# Reading the Surface of Fas Apoptotic Inhibitory Molecule 1, One Mutation at a Time

One phenylalanine stands out on the part of Fas apoptotic inhibitory molecule 1 examined here: an aromatic side chain on a strand, touched by four separate residues of the binder. The binder is a nanobody, a single antibody domain that reaches its target mainly through three loops, CDR1, CDR2 and CDR3. Every structure and every verdict on binding below is a prediction computed from a modelled interface, not a laboratory measurement.

Target sequence: MTDLVAVWDVALSDGVHKIEFEHGTTSGKRVVYVDGKEEIRKEWMFKLVGKETFYVGAAKTKATINIDAISGFAYEYTLEINGKSLKKYMEDRSKTTNTWVLHMDGENFRIVLEKDAMDVWCNGKKLETAGEFVDDGTETHFSIGNHDCYIKAVSSGKRKEGIIHTLIVDNREIPEIAS

Starting nanobody sequence: QVQLVESGGGLVQAGDSLRLSCAASGRTDSIYVMAWFRQAPGKEREFVAAIIWSGSPTYYADSVRGRFTISKDNAKNTVNLRMNSLKSEDTAIYYCAASTEAPNNRGARPDFYDYWGQGTQVTVSS

This is the structural model for those sequences.
Amino acid sequence: MTDLVAVWDVALSDGVHKIEFEHGTTSGKRVVYVDGKEEIRKEWMFKLVGKETFYVGAAKTKATINIDAISGFAYEYTLEINGKSLKKYMEDRSKTTNTWVLHMDGENFRIVLEKDAMDVWCNGKKLETAGEFVDDGTETHFSIGNHDCYIKAVSSGKRKEGIIHTLIVDNREIPEIAS
Amino acid sequence: QVQLVESGGGLVQAGDSLRLSCAASGRTDSIYVMAWFRQAPGKEREFVAAIIWSGSPTYYADSVRGRFTISKDNAKNTVNLRMNSLKSEDTAIYYCAASTEAPNNRGARPDFYDYWGQGTQVTVSS
């Protein structure tokens, strides 16, 4: 019998991971699935509240589910990533990454740039890249199948505005996903 | 402060391979990009290759692309330059350089880099 009480989507550099949580409010049963794979199963728990900690994705990102009672009638389920609420984690991530989604060759591609490392990910795999210094910035080149891709980094010329990153695929600019 | 020390230079024959190393010490966690430059007698210092310290991107001058490979070993705080198919025109003093800023269009210019090693001589005889 499925006791599904929470579902979360967590965006990491290697992909969007689905976390599903089952909780038995009589037995204290706890089950955690990550991307459909069972990570935790406890059929019987003496305490009906508490925490469950597990790891998500290629980088083994730490996740914790909190189970808290609301009055005497209901439970609240929250997710923390690396010790931050899911909301705070996602806000911080938007400052340090750029994400693009595009459809080509009958397939969807999720491309992520990690700004601090300048590493590029596509559908869960880190890509080999080649850099070029150009007149107005830098280019980071890579391939997806037979498609020529690069991310162009351009300084605005103003210290406070930072660096603008633009994804080009087959000479077309791909708009970034809005936060 | 960051200190850089090059090693691995020497005399080799045209067509040979050679590996240079640059050891970084001090506040190495502030380094964003590491590079190799070279200077032949009577010429200006020229860009050879660069690598992002905490990431994967690499950059090469056209004259060395396909022959030279820059790599890093973060555990040893070193950057390496493997030089294959060496030519007499590769003869120069090779310098390691570092910057704490992300590269832009000036990443191939010596004035972008704040820290420099003392250099190591590479001589390629015909």
């Amino acid at each position: 019998m499925t006791d599904l009480v929470a579902v979360w989507d967590v965006a990491l550099s290697d992909g969007v991971h689905k976390i599903e949580f089952e909780h038995g409010t009589t037995s204290g049963k706890r089950v955690v699935y990550v991307d459909g794979k069972e990570e935790i199963r406890k059929e019987w728990m003496f305490k009906l509240v508490g925490k469950e900690t597990f790891y998500v994705g290629a980088a083994k990102t730490k996740a914790t589910i909190n189970i808290d009672a609301i009055s005497g009638f209901a439970y609240e389920y929250t997710l923390e990533i690396n010790g931050k609420s899911l909301k705070k984690y996602m806000e911080d991530r938007s400052k340090t990454t750029n994400t693009w989604v595009l459809h080509m060759d009958g397939e969807n591609f999720r491309i992520v740039l990690e700004k601090d490392a300048m590493d590029v990910w596509c559908n869960g795999k880190k890509l080999e890249t080649a850099g070029e210094f150009v007149d107005d910035g830098t280019e980071t080149h890579f391939s997806i199948g037979n498609h020529d891709c690069y991310i162009k980094a351009v300084s605005s010329g103003k210290r406070k505005e930072g660096i603008i990153h633009t994804l080009i695929v087959d000479n077309r600019e791909i708009p970034e996903i809005a936060s | 402060q960051v200190q850089l020390v090059e090693s691995g230079g020497g005399l080799v024959q045209a067509g040979d391979s050679l590996r240079l190393s640059c050891a970084a010490s001090g506040r190495t966690d502030s380094i964003y990009v590491m590079a190799w430059f070279r200077q032949a007698p009577g010429k200006e210092r020229e860009f050879v290759a660069a690598i992002i310290w905490s990431g994967s991107p690499t950059y090469y001058a056209d004259s060395v692309r396909g022959r030279f490979t820059i790599s890093k070993d973060n555990a040893k705080n070193t950057v390496n330059l493997r030089m294959n198919s060496l030519k007499s025109e590769d003869t120069a003093i090779y310098y390691c350089a570092a910057s704490t800023e992300a590269p832009n269009n000036r990443g191939a210019r010596p004035d972008f880099y704040d820290y420099w090693g003392q250099g190591t001589q590479v001589t390629v005889s015909s």

Residue numbers simply count along each chain as shown. The phenylalanine is the target's F133. In the starting model, the binder's F47, Y59, P103 and A108 all pack against it. Nearby, the binder's I52 and P57 cover the target's M118, while S56 hydrogen-bonds to the target's D119 through both its side chain and its backbone. T58 pairs backbone to backbone with the target's G131. At the far edge, N105 of CDR3 meets the acidic loop residues D135 and D136. Each trial changes the incumbent, the best design so far, and is compared with it.

1. Introduced into the incumbent, G55D is predicted to produce a loss in binding to the target. G55 sits in CDR2, where it only grazes the target's A117 and D119. The model cannot place D55 reliably, so no new contacts can be read. A likely reason is that aspartate brings both bulk and negative charge close to the acidic D119. The incumbent keeps G55.

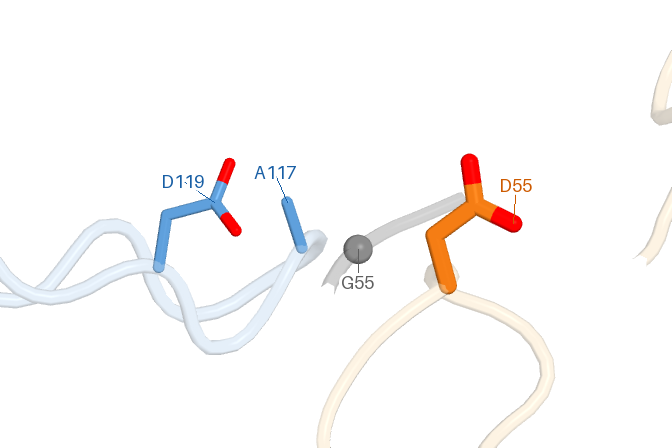
G55D in close-up, with the old side chain in gray, the new one in orange and the target's A117 and D119 in blue. Throughout, dashed lines are the polar contacts of just the one model drawn; the text counts only contacts that most of the models share.

2. For Y59N, the predicted outcome is a large loss of affinity. Y59, in CDR2, lies across the target's G131, E132, F133 and T138. With asparagine there, the model no longer settles on a dependable arrangement. Asparagine is smaller, polar and not aromatic, so it probably cannot replace the broad surface that tyrosine lays against F133. Y59 stays.

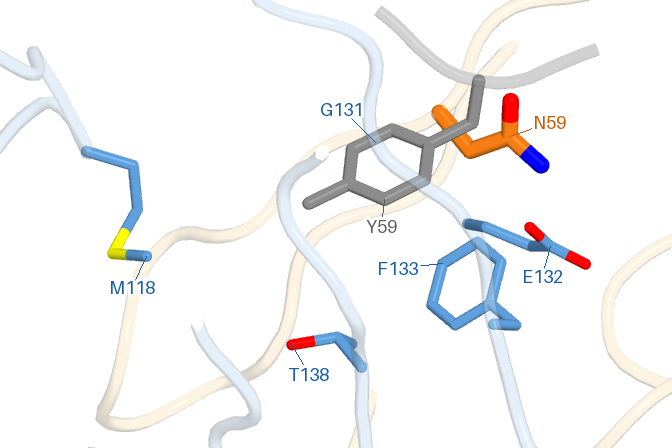
Y59N in close-up, with the target's M118, G131, E132, F133 and T138.

3. Under the A50G and P57R variant, interaction with the target is predicted to be strongly disfavoured. Both positions are in CDR2. A50 makes slight contact with the target's F133, and P57 packs on M118. Neither replacement can be placed with confidence. Arginine's long, charged side chain may suit the greasy M118 poorly, but the trial cannot separate its effect from that of A50G. Neither mutation is kept.

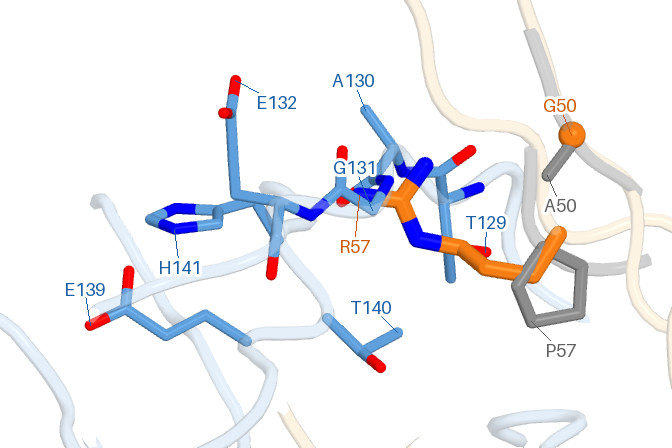
P57R and A50G laid onto the earlier design's pose, near target residues including G131, E132 and T140.

4. Change: S56R together with Y59F, both in CDR2. The predicted effect on the binder's hold on the target is neither tighter nor looser. S56 gives up its two hydrogen bonds to the target's D119, while R56 forms a salt bridge with D119 and packs on M118. F59 touches the same four residues as Y59 did. One kind of polar link to D119 seems to stand in for another, and the tyrosine's hydroxyl looks dispensable in this pairing. The incumbent is unchanged.

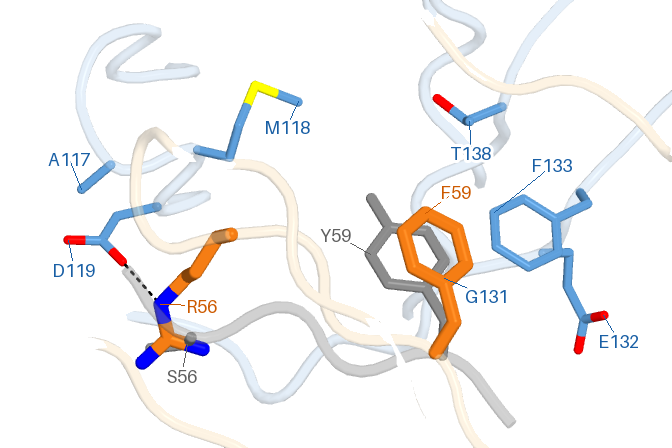
Y59F and S56R in close-up, with target residues including M118, D119 and F133.

5. It is G55F whose consequences come next: binding is predicted to worsen. The glycine again gives up its light touch on the target's A117 and D119, and the model offers no trustworthy position for the phenylalanine. F55 carries no charge, so size is the likelier problem here, with a large ring entering a spot that previously held no side chain. G55 remains.

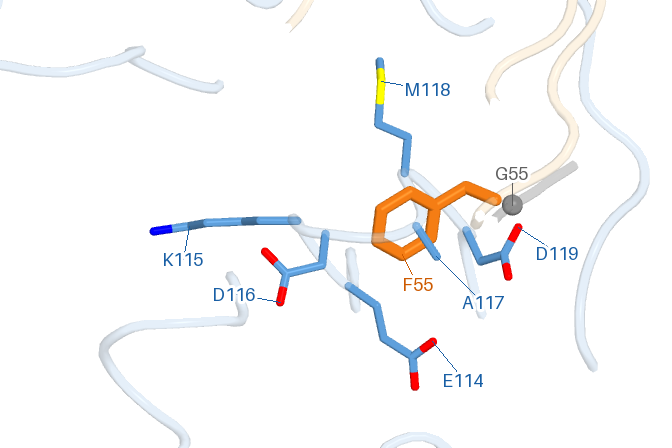
G55F laid onto the earlier design's pose, with target residues including D116, A117, M118 and D119.

6. Introduced into the incumbent, P57V is predicted to produce a large gain in binding to the target. This CDR2 residue keeps its packing on the target's M118 and adds contact with T140. Valine is compact and greasy, which plausibly suits both M118 and the methyl group of T140. It is the only mutation in the trial, so the predicted gain belongs to it. V57 is carried forward in the new incumbent.

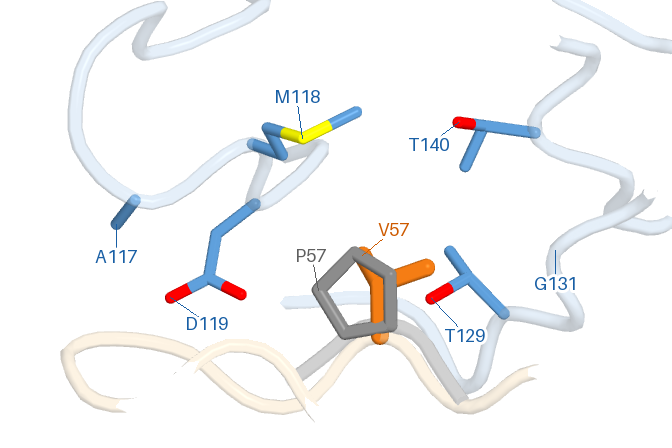
P57V in close-up, with target residues including M118, D119 and T140.

7. For S56R with P103N, the predicted outcome is a large loss of affinity. In the incumbent, S56 of CDR2 holds the target's D119 with two hydrogen bonds, and P103 of CDR3 packs on F133. Neither new side chain has a clear modelled position. S56R is predicted to be tolerated in trial 4, though beside a different partner, so suspicion leans towards P103N. Polar asparagine may be a weaker match for F133, but the pair is never split. Both mutations are dropped.

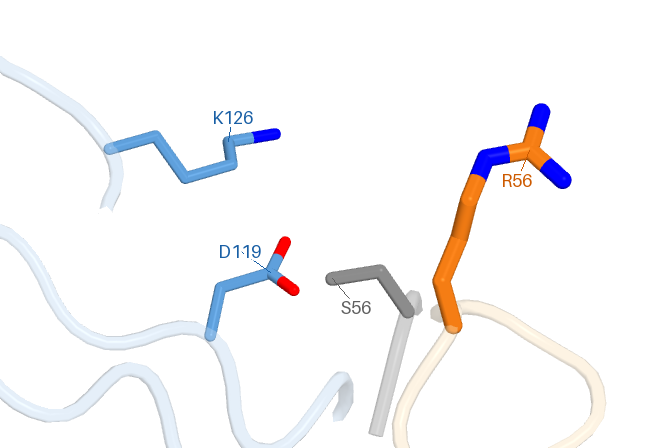
S56R in close-up, with the target's D119 and K126.

8. Under the T58L, E101W and A108F variant, interaction with the target is predicted to be strongly disfavoured. T58, in CDR2, pairs backbone to backbone with the target's G131. In CDR3, E101 has no lasting contact and A108 packs on F133. The model gives no reliable placement for any of the three replacements. All are bulkier than the originals, so crowding is a fair guess, but the blame cannot be divided. The incumbent stands.

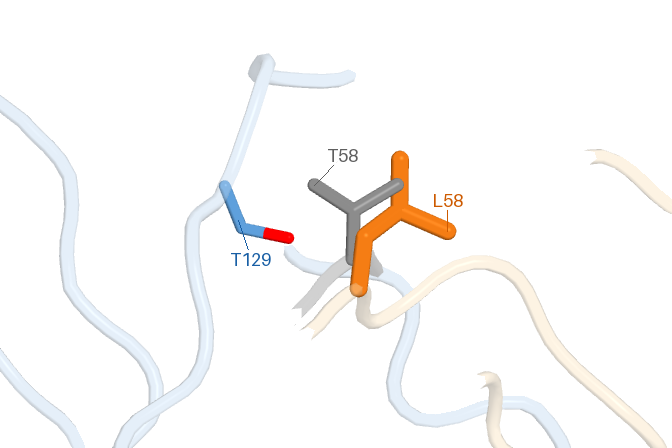
T58L in close-up, with the target's T129.

9. Change: N105K, in CDR3. The predicted effect on the binder's hold on the target is neither tighter nor looser. N105 hydrogen-bonds through its side chain to the backbone of the target's D135 and packs on D135, D136 and G137. K105 keeps only the packing on D135. Lysine's positive charge beside two acidic residues may make up for the lost contacts. N105 stays for now.

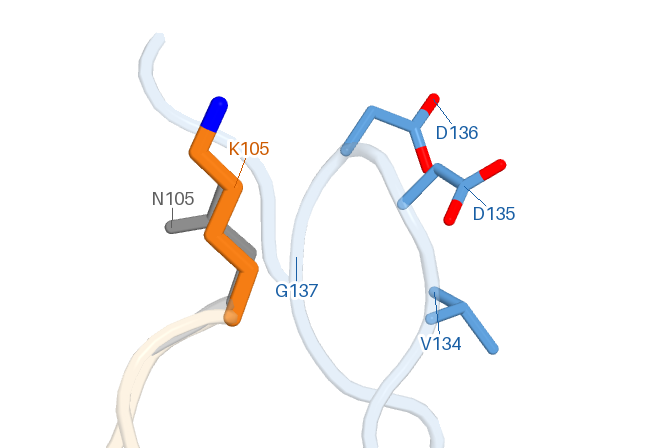
N105K in close-up, with the target's V134, D135, D136 and G137.

10. It is G55L, S56G and Y59H, all in CDR2, whose consequences are considered here: binding is predicted to worsen greatly. The incumbent's S56 bonds to the target's D119, Y59 packs on G131, E132 and F133, and G55 adds a faint touch. None of the replacements has a dependable modelled position. The set puts bulk at 55, removes a polar side chain at 56 and shrinks the aromatic surface at 59. Any of these could hurt, and the trial does not say which does. None is adopted.

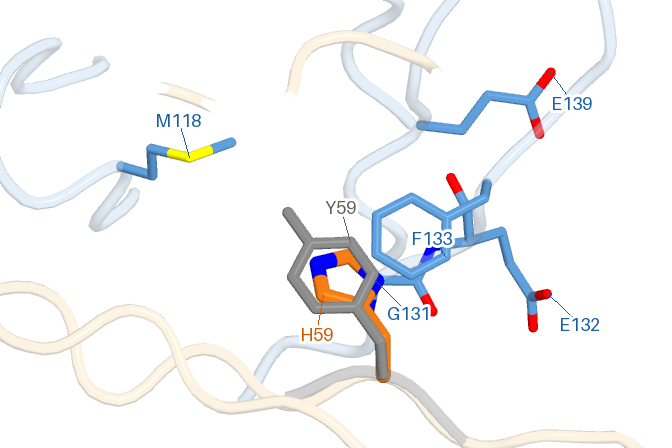
Y59H laid onto the earlier design's pose, with target residues including M118, G131, E132 and F133.

11. Introduced into the incumbent, Y32F and Y59F together are predicted to produce a gain in binding to the target. Y32, in CDR1, uses its side chain to hydrogen-bond to the backbone of the target's K115 and D116. F32 loses those bonds and packs on D116 and M118 instead. In CDR2, F59 keeps its contacts with G131, E132 and F133 and adds T138. Trading hydroxyls for purely greasy rings seems to suit this surface, though the two changes are not separated. Both are carried forward.

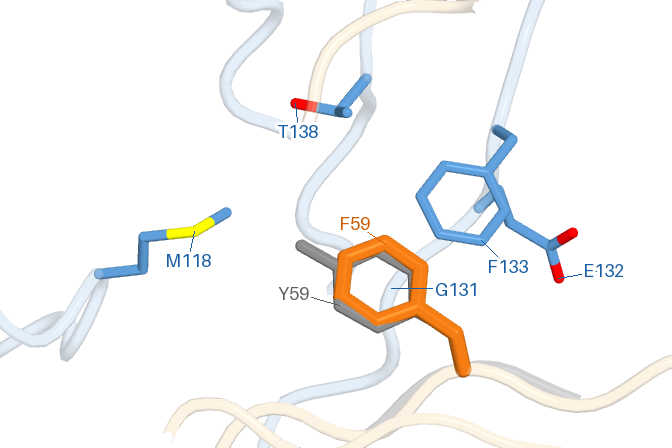
Y59F in close-up, with the target's M118, G131, E132, F133 and T138.

12. For V33L with N104S, the predicted outcome is no change in affinity. Position 33, in CDR1, has no lasting contact with the target before or after. Position 104, in CDR3, lightly touches F133, G137, T138 and S155 either way. The neighbouring P103 moves its packing from the target's F133 to T138. Both replacements are modest in size and character, which fits the flat result. Neither is kept.

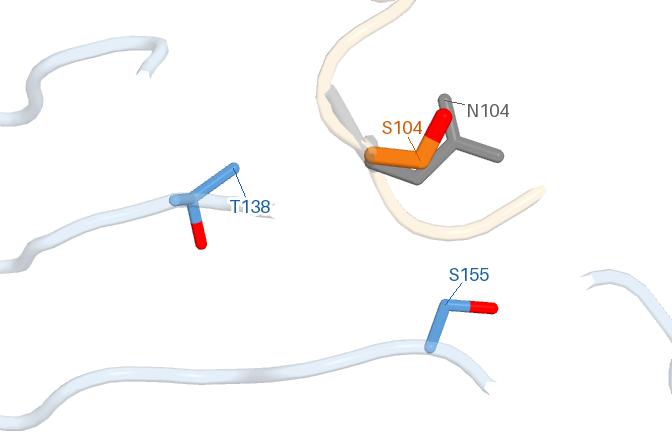
N104S in close-up, with the target's T138 and S155.

13. Under the S54D and A108P variant, interaction with the target is predicted to be disfavoured. In CDR2, S54 hydrogen-bonds through its side chain to the backbone of the target's D116, while D54 merely brushes D116 and A117. In CDR3, P108 still packs on F133 as A108 did. The whole pose shifts: F32 leaves D116 for I163, and I52 loses A117, although N105 gains a backbone pairing with V134. Negative charge beside D116 is a plausible cost, but A108P may contribute. The incumbent is unchanged.

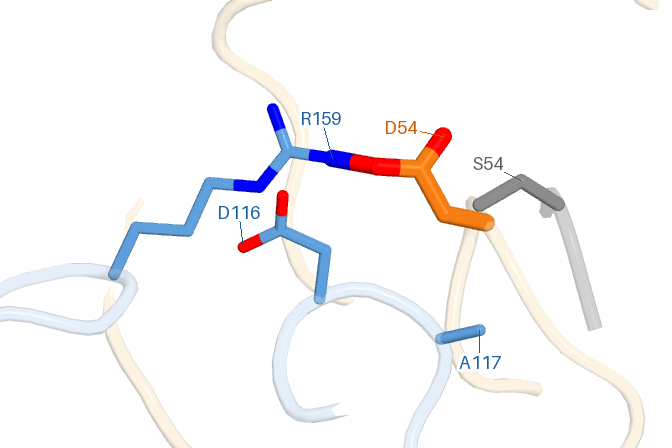
S54D in close-up, with the target's D116, A117 and R159.

14. Change: V33L in CDR1, with A102F and N105K in CDR3. The predicted effect on the binder's hold on the target is tighter. L33 now packs on the target's F133. A102 barely meets I163, whereas F102 spreads over M118, G137, T138, A153, S155 and I163. K105 forms a salt bridge with D135 and pairs through its backbone with V134, while N104 now packs on D136 and G137. Added greasy surface and opposite charges together offer a reasonable explanation. A102F is the only one of the three not tried before, but its share is not isolated. All three are carried forward.

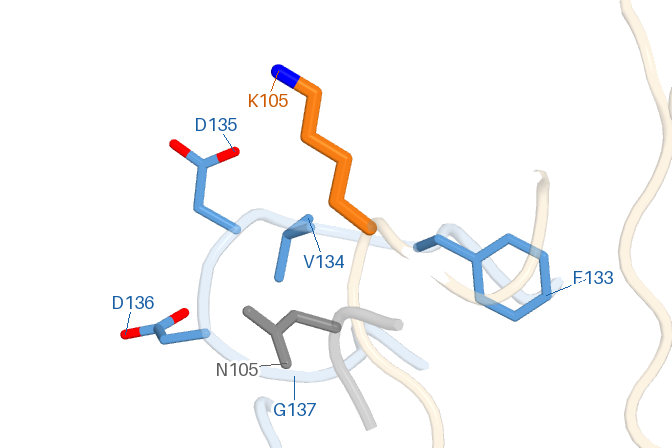
N105K in close-up, with the target's F133, V134, D135, D136 and G137.

15. It is G55D, now in the improved incumbent, whose consequences are tested again: binding is predicted to worsen greatly. This time the model does place D55, which finds no lasting contact. Around it, F32 loses the target's M118, S56 loses its backbone hydrogen bond to D119, and V57 loses T140. As before, added bulk and negative charge near D119 probably disturb a close fit. G55 stays.

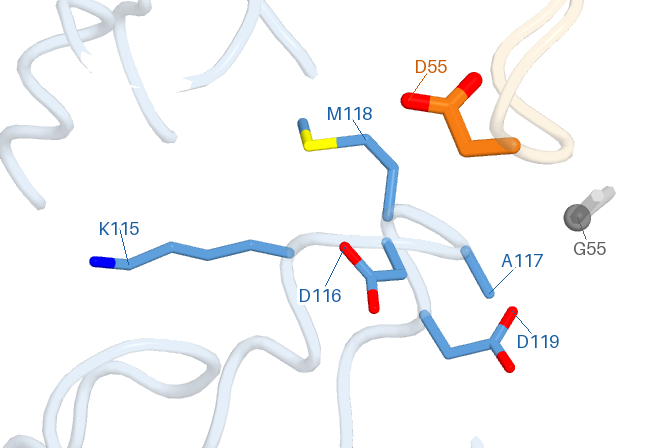
G55D in close-up, with the target's K115, D116, A117, M118 and D119.

16. Introduced into the incumbent, I52L and E101L are predicted to produce a loss in binding to the target. In CDR2, I52 packs on the target's A117 and M118, but L52 keeps only M118. In CDR3, E101 lightly touches K158, and L101 has no steady contact. S54 loses its bond to the backbone of D116, and S56 loses its backbone bond to D119, though S56 gains a side-chain bond to the backbone of A117. Leucine's different branching may fit less well at 52, but E101L also removes a charge near K158. Neither mutation is kept.

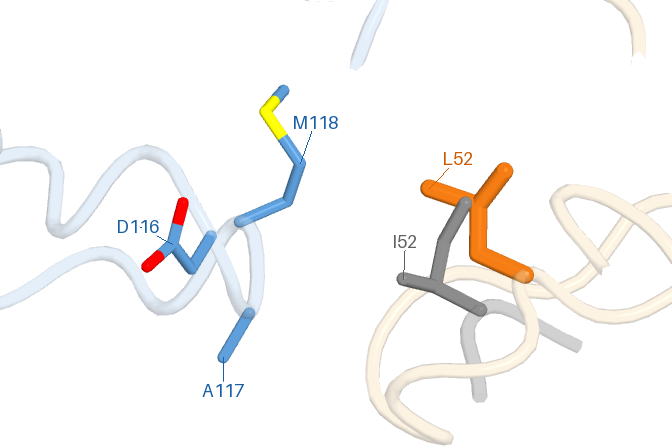
I52L in close-up, with the target's D116, A117 and M118.

17. For F59Y, P103F and K105P, the predicted outcome is a large loss of affinity. Y59, in CDR2, touches the same four target residues as F59. In CDR3, F103 leaves F133 for M118, T138 and I163. P105 gives up the salt bridge with D135 and the backbone pairing with V134, packing instead on G137, T138 and I163. The pose shifts, and L33 loses F133 while the framework's R65 loses its salt bridge with E132. Proline's lack of charge explains the missing bridge, but the total loss belongs to the trio. The incumbent stands.

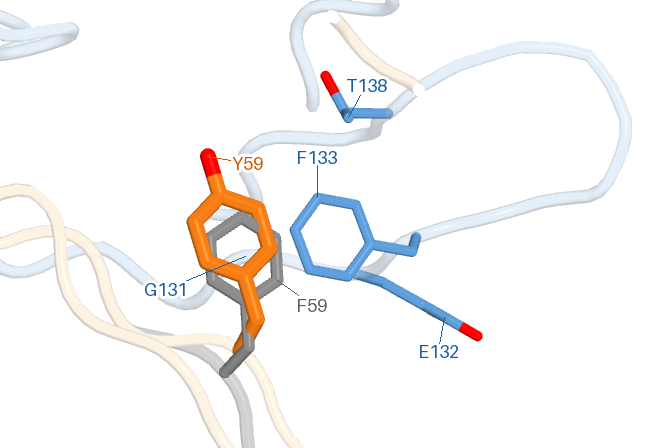
F59Y in close-up, with the target's G131, E132, F133 and T138.

18. Under the F32W, G55K and F102L variant, interaction with the target is predicted to be strongly disfavoured. In CDR1, W32 trades M118 for I163. In CDR2, K55 makes new contacts with K115, D116, A117 and M118, yet I52 loses both A117 and M118. In CDR3, L102 keeps only S155 and I163 of the six residues F102 covers. Extra bulk at 55 and less aromatic surface at 102 are plausible costs, though not separable ones. None of the three is adopted.

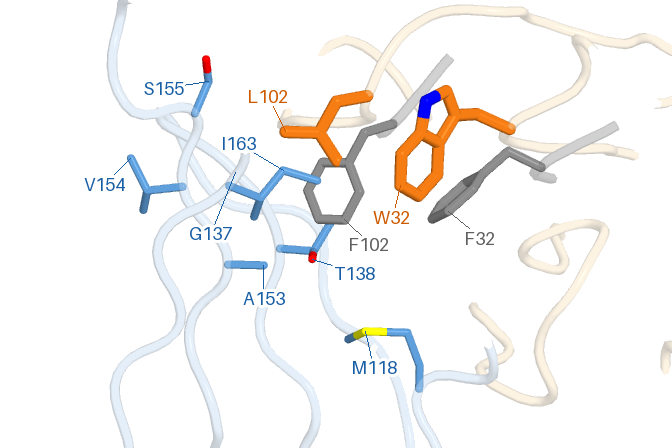
F102L and F32W in close-up, with target residues including M118, T138, A153, S155 and I163.

The best design overall is therefore the one from trial 14. It carries Y32F, V33L, P57V, Y59F, A102F and N105K, and its predicted binding is far better than the starting nanobody's.

Final nanobody sequence: QVQLVESGGGLVQAGDSLRLSCAASGRTDSIFLMAWFRQAPGKEREFVAAIIWSGSVTFYADSVRGRFTISKDNAKNTVNLRMNSLKSEDTAIYYCAASTEFPNKRGARPDFYDYWGQGTQVTVSS

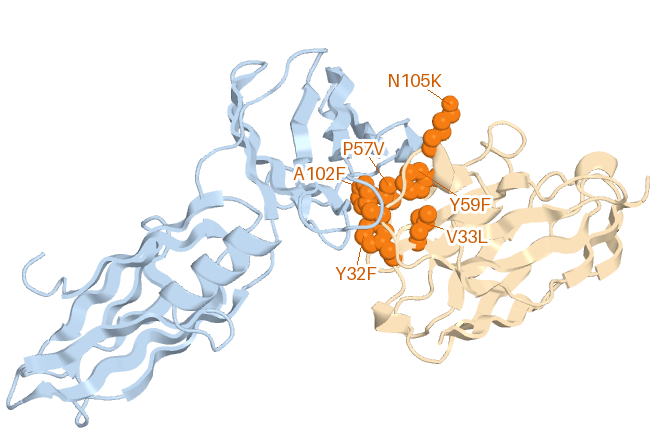
The whole final complex, with the target in pale blue, the binder in pale orange and the side chains that differ from the start shown as orange spheres.

What does this target want from a binder? Around F133, M118 and T138, the predictions favor greasy and aromatic side chains. Position 59 should be phenylalanine or tyrosine: asparagine alone is predicted to be very costly, and histidine appears only in a failing group. The preference for phenylalanine over tyrosine is less certain, because the two are never compared alone. Valine at 57 has the clearest support, as a single mutation with a large predicted gain. Phenylalanine at 32 and 102 and leucine at 33 belong to the favored design, but each arrives with company. Proline at 103, alanine at 108 and isoleucine at 52 are best left alone, since every replacement tried there falls in a losing combination.

The polar rim calls for matched partners. Serine at 54 and 56 bonds with the D116 to D119 stretch; arginine at 56 gives mixed results. Lysine at 105 suits acidic D135 in the final design, although alone, in an earlier background, it is predicted to be neutral. T58 contributes a backbone pairing with G131, and R65 a salt bridge with E132.

The firmest warning concerns position 55. Aspartate and phenylalanine each lower predicted binding on their own, and leucine and lysine appear only in failing groups, even though lysine gains contacts. The predictions favor keeping glycine there, avoiding added negative charge beside D116 and D119, and judging a mutation by what its neighbours lose as well as by what it touches.